# Reading a nanobody interface on Enterococcus arginase

The target is arginase from Enterococcus, an enzyme that hydrolyses arginine to ornithine and urea. The modelled site is a group of surface loops mixing hydrophobic, polar and charged residues, and the binder is a nanobody (VHH).

Target sequence: MSENYILDFNGDYEDYPNFTHFNCSQVLGSRLICSDEAQEKLNQLIAHHGISGVHFLDSGDYHYITKLMCDQIHEPFDLVLFDHHTDMKDAVFGEMLTCGDWVRNCIEENSRLHQVIVAGPSQKAFQQVDFHSQKLKAITEEDFMSHKAMAKLAYYQSDLPMYLSVDKDILTKKDAVTNWNQGQLDLSTLQQSLRQVLSHQRLIGADICGMPEECPSLAEQLKAEQINHQSDEKIVQTIQPYLKVS

Starting nanobody: EVQLVESGGGVVQPGGSLRLSCAASGFTLSSYSMYWYRQAAGIERELIAYINDVGTTAYVDSVKGRFTISRDNSENTMYLQMNSLRAEDTGLYYCAREGNRQDDDYSPFDRPGHWGQGTLVTVSS

All structures and outcomes here are computed predictions, and nothing has been measured. Numbering is sequential along each chain rather than by an antibody scheme.

At the start, binder S33, D53 and E98 surround target R31 with polar contacts. Binder Y50 and F109 lie against target I33 and F93, while CDR3 also runs along target N179, W180 and N181.

## E98L

E98L in CDR3 gives a poorer predicted binder. The glutamate forms a salt bridge with target R31, which leucine cannot supply, and the variant has no reliable placement on the target. The charge pair probably helps to position CDR3.

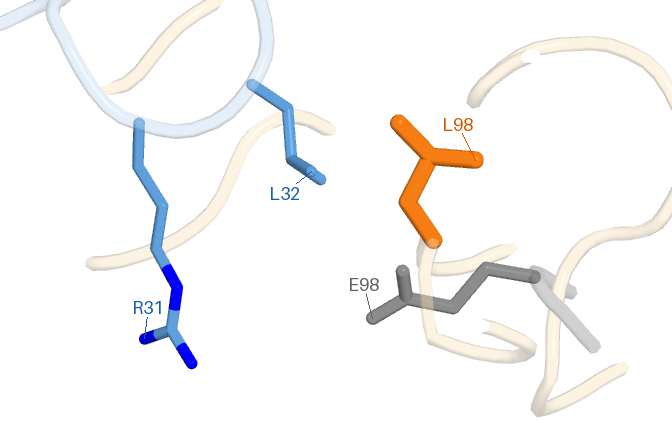
E98L is shown near target R31 and L32, with the old side chain gray, the new one orange and target residues blue. Only one of the repeated predictions is pictured each time, with dashes for its possible hydrogen bonds; some don't hold up in repeat predictions, and the text doesn't count them.

## R101Y

With R101Y in CDR3, predicted binding is reduced. The arginine sits near the like charge of target R31, but it also forms salt bridges with target D61 and E213 and lies against N179 and W180. Tyrosine leaves the docking uncertain, so simply removing the positive charge does not appear to be enough.

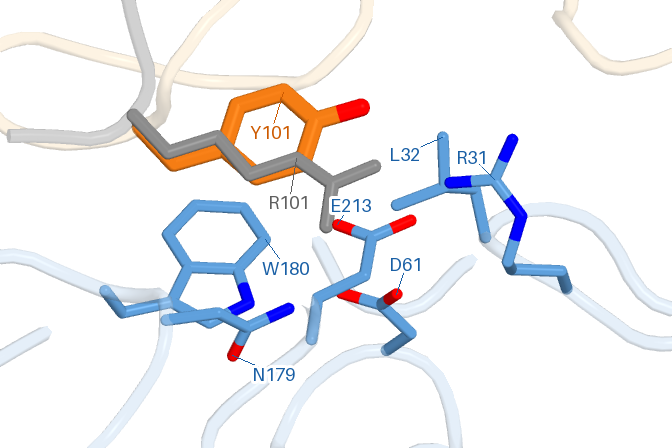
R101Y is shown among target R31, D61, N179, W180 and E213.

## R101P and D104P

Together, R101P and D104P in CDR3 improve predicted binding, and both carry forward. Binder P101 loses the salt bridges and the repulsion from target R31. It keeps the packing on target N179 and W180 and the backbone pairing with N181, to which it adds another hydrogen bond. Binder P104 gives up the aspartate's hydrogen bond to N181, while the backbone of binder D103 gains one.

Proline restricts the backbone, so the pair may hold the loop in a shape that suits this stretch. Neither substitution can be credited alone.

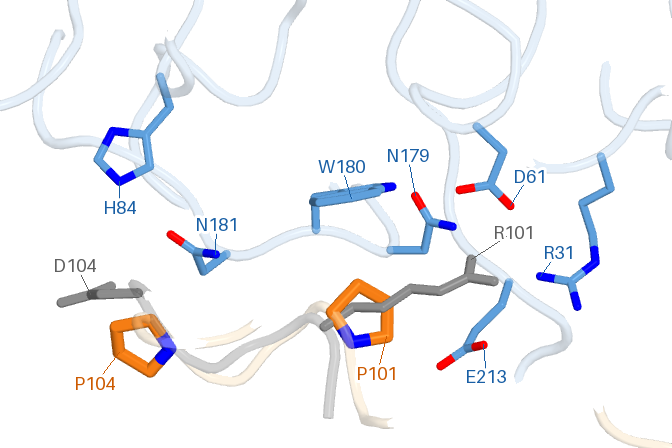
R101P and D104P are shown with target R31, D61, N179, W180, N181 and E213.

## Y59R and D110K

The predicted effect of Y59R in CDR2 with D110K in CDR3 is negative, relative to the best design so far. Position 59 only grazes target F93 either way. Binder K110 rests on target V92 where D110 had a salt bridge with target K89, making the charge reversal the likelier cost.

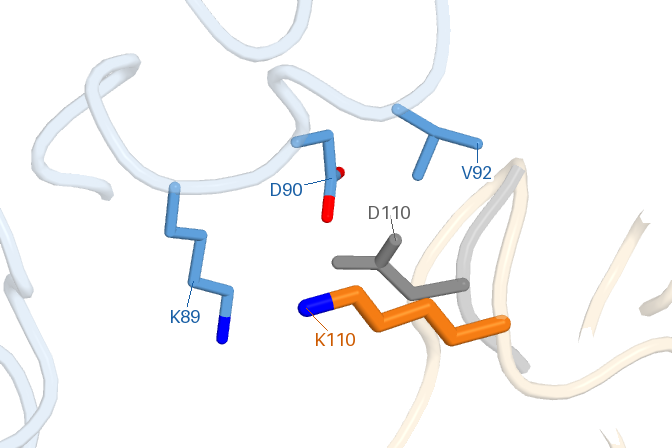
D110K is shown beside target K89, D90 and V92.

## Y50V and A58I

The CDR2 variant with Y50V and A58I is expected to be a weaker binder. Valine keeps contact with target F93 but no longer reaches I33, while isoleucine touches target I33, F93 and M96. Extra bulk at 58 apparently does not replace the broad tyrosine ring, though the two effects cannot be separated.

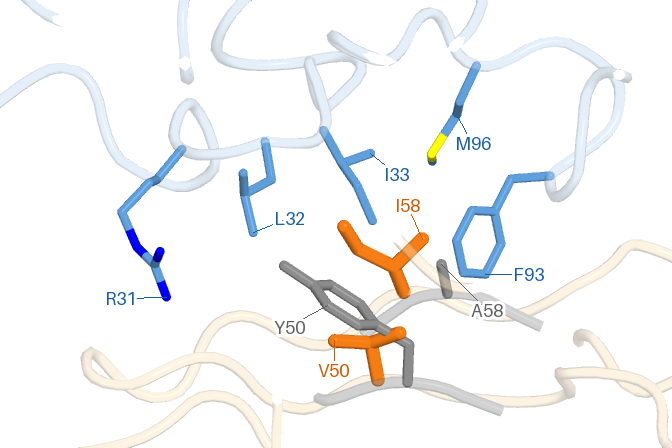
Y50V and A58I are shown against target I33, F93 and M96.

## A58G and Y106I

With A58G in CDR2 and Y106I in CDR3, the modelled interaction gets much weaker. Binder A58 ordinarily contacts target F93, and Y106 contacts target W180. The variant has no dependable binding geometry, perhaps because losing a methyl group and an aromatic ring loosens two separate patches at once.

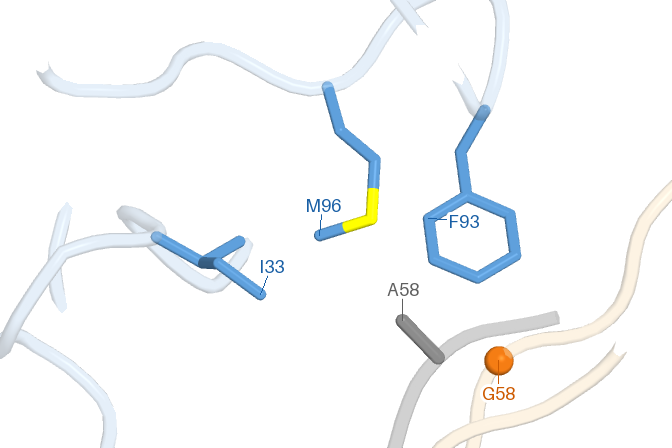
A58G is shown near target I33, F93 and M96.

## Y50Q and D105W

Combining Y50Q with D105W gives a far poorer predicted binder, whose position on the target is unresolved. Glutamine puts a polar amide where the tyrosine ring meets target I33 and F93, a plausible mismatch. Binder D105 in CDR3 has no lasting target contact, but a bulky tryptophan there could still disturb the loop.

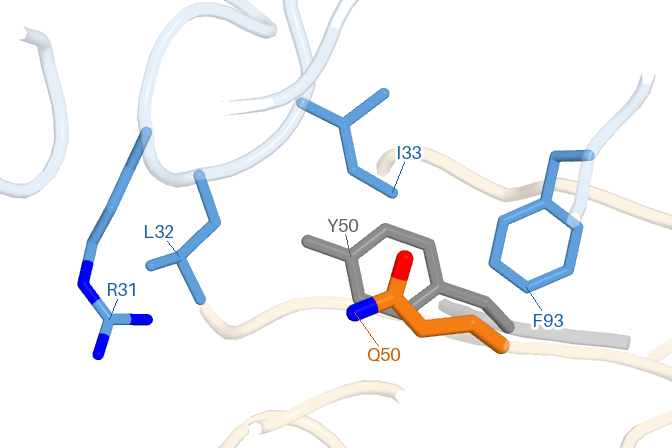
Y50Q is shown with target R31, L32, I33 and F93.

## T56S and Q102N

Predicted binding is greatly reduced by T56S in CDR2 with Q102N in CDR3. Binder T56 sits against target G29, and Q102 hydrogen bonds to the backbone of target T178 and N179. Both replacements keep the polar group but lose a carbon, so reach or fit may matter. No trustworthy complex emerges to show which is responsible.

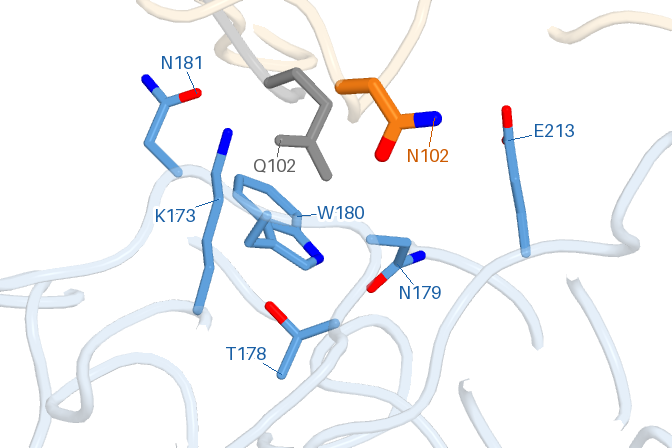
Q102N is shown by target T178, N179, W180 and N181.

## P108N

P108N in CDR3 has a negative predicted effect. The proline packs against target W180, whereas asparagine contacts target K89. Nearby, binder F109 loses target F93, and binder D110 loses its salt bridge with K89. This suggests that the proline also positions its neighbours.

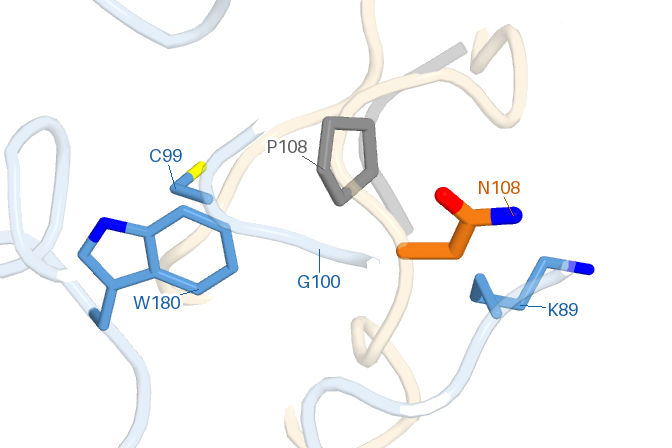
P108N is shown among target K89, C99, G100 and W180.

## L29F and S31R

The CDR1 pair L29F and S31R makes a better predicted binder and joins the two new prolines in the best design so far. Position 29 has no consistent target contact with either side chain. The binder's new R31 forms a salt bridge with target E214, and binder F109 regains a contact with target I33 that was lost when the prolines came in. The salt bridge is a plausible cause, but F29 could contribute through loop shape.

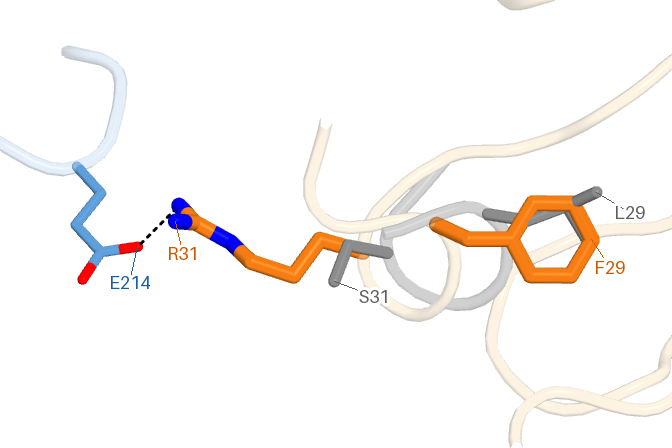
L29F and S31R are shown with target E214.

## N52D

With N52D in CDR2, the modelled interaction gets much stronger, and the substitution is kept. Both side chains only brush target G29, but binder T56 gains a hydrogen bond to that glycine's backbone. Aspartate may organise the CDR2 turn or complement the positive charge of target R31. Its direct contacts do not explain so large a gain.

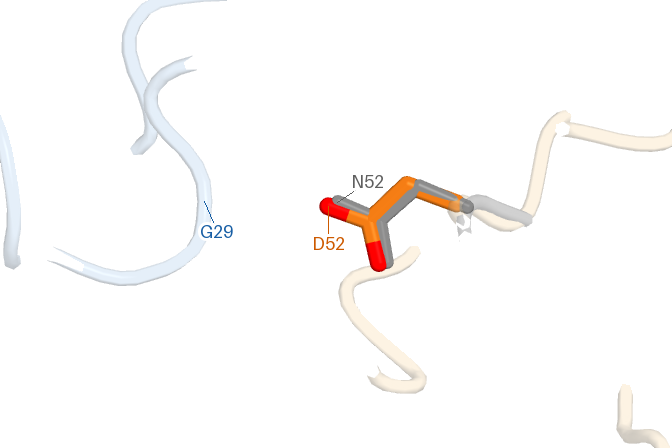
N52D is shown next to target G29.

## P101R and P104D

Restoring the starting residues with P101R and P104D reduces predicted binding. Arginine recovers its salt bridges with target D61 and E213, but again approaches target R31 and lacks the extra hydrogen bond to N181. Binder Q102 loses its packing on target N179, and position 104 stays marginal to the interface. Loop fit seems to outweigh these salt bridges.

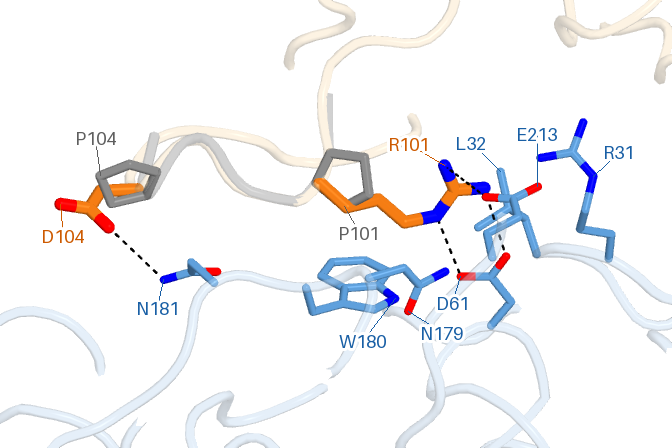
P101R and P104D are shown with target R31, D61, N179, N181 and E213.

## T56P

The T56P variant is expected to bind more weakly. Proline contacts target L28 and G29 but cannot donate threonine's hydrogen bond to the G29 backbone. Binder D52 and D53 both gain salt bridges with target R31 without rescuing the result, which points to the lost hydrogen bond or an altered CDR2 turn.

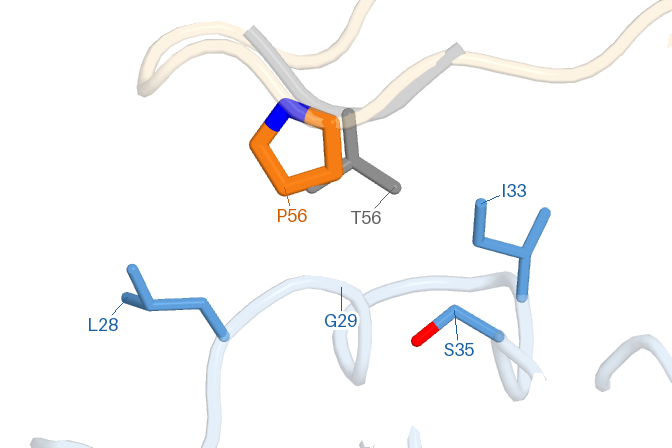
T56P is shown near target L28, G29, I33 and S35.

## D103E and S107R

D103E with S107R, both in CDR3, yields a poorer predicted binder. Binder E103 makes a backbone hydrogen bond to target N181, which D103 only skims in the best design so far, and R107 has just glancing contact with target K89 and Q128. These contacts do not account for the decline.

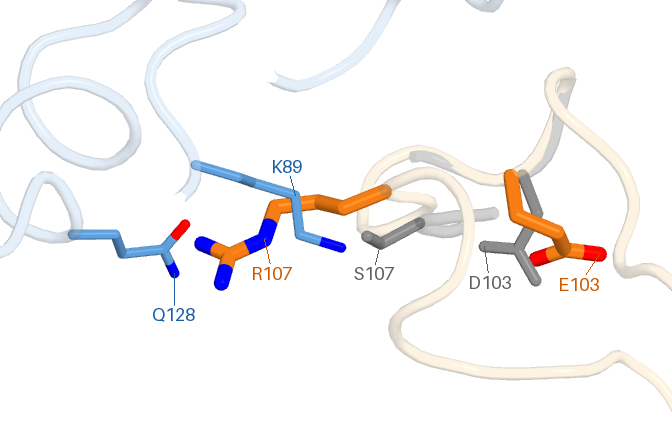
D103E and S107R are shown with target K89 and Q128.

## E98V

The predicted effect of E98V is strongly negative. Valine loses the salt bridge with target R31 and finds no stable partner. The nanobody shifts, and hydrogen bonds from binder S33 to target R31 and from binder T56 to target G29 disappear. Together with E98L, this suggests that the glutamate anchors the pose.

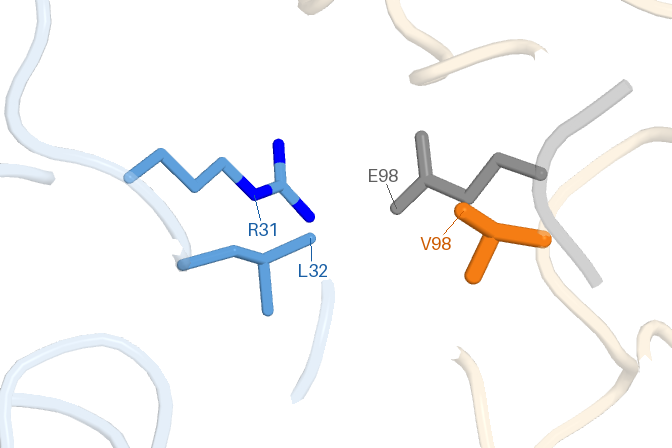
E98V is shown beside target R31 and L32.

## P101R and D110G

With P101R and D110G, the modelled interaction gets weaker. Arginine pairs with target D61 but again lies near target R31 and lacks the extra hydrogen bond to N181. Glycine removes the salt bridge with target K89. Either loss could be responsible, and both substitutions may make CDR3 more flexible.

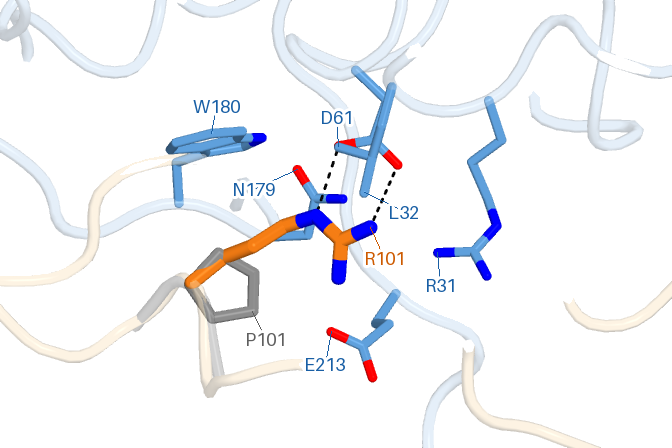
P101R is shown among target R31, D61, N179, W180 and E213.

## The final design and what this target wants

The best design overall carries L29F, S31R, N52D, R101P and D104P. It is a far better predicted binder than the start, with a confidently modelled interface, although the salt bridge to target E214 is not among its final contacts.

Final sequence: EVQLVESGGGVVQPGGSLRLSCAASGFTFSRYSMYWYRQAAGIERELIAYIDDVGTTAYVDSVKGRFTISRDNSENTMYLQMNSLRAEDTGLYYCAREGNPQDPDYSPFDRPGHWGQGTLVTVSS

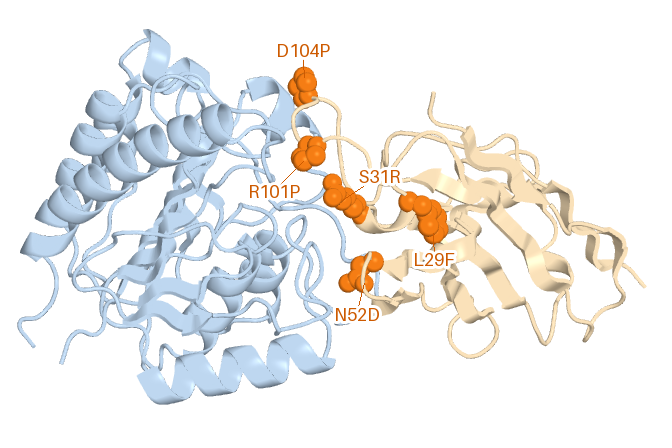
The final complex is shown with the target pale blue, the binder pale orange and side chains that differ from the start as orange spheres.

The predictions favor acidic partners for the target's basic residues: binder E98 for target R31 and, less certainly, binder D110 for target K89. They favor aromatic Y50 and F109 over the target's I33 and F93 patch, with small A58 alongside, and the rings of binder Y106 and P108 against target W180.

Backbone recognition appears to carry much of the rest. The preferred CDR3 combines prolines at 101 and 104 with Q102 reaching the backbone of target T178 and N179. The preferred CDR2 has aspartate at 52 and the hydrogen bond donor T56 facing target G29. In CDR1, F29 and R31 are favored as a pair.

The predictions argue against aliphatic residues at binder position 98, tyrosine at 101, proline at 56 and asparagine at 108. On the weaker evidence of paired substitutions, they also discourage arginine at 101, losing the acid at 110, and shrinking the side chains at 50, 102 and 106.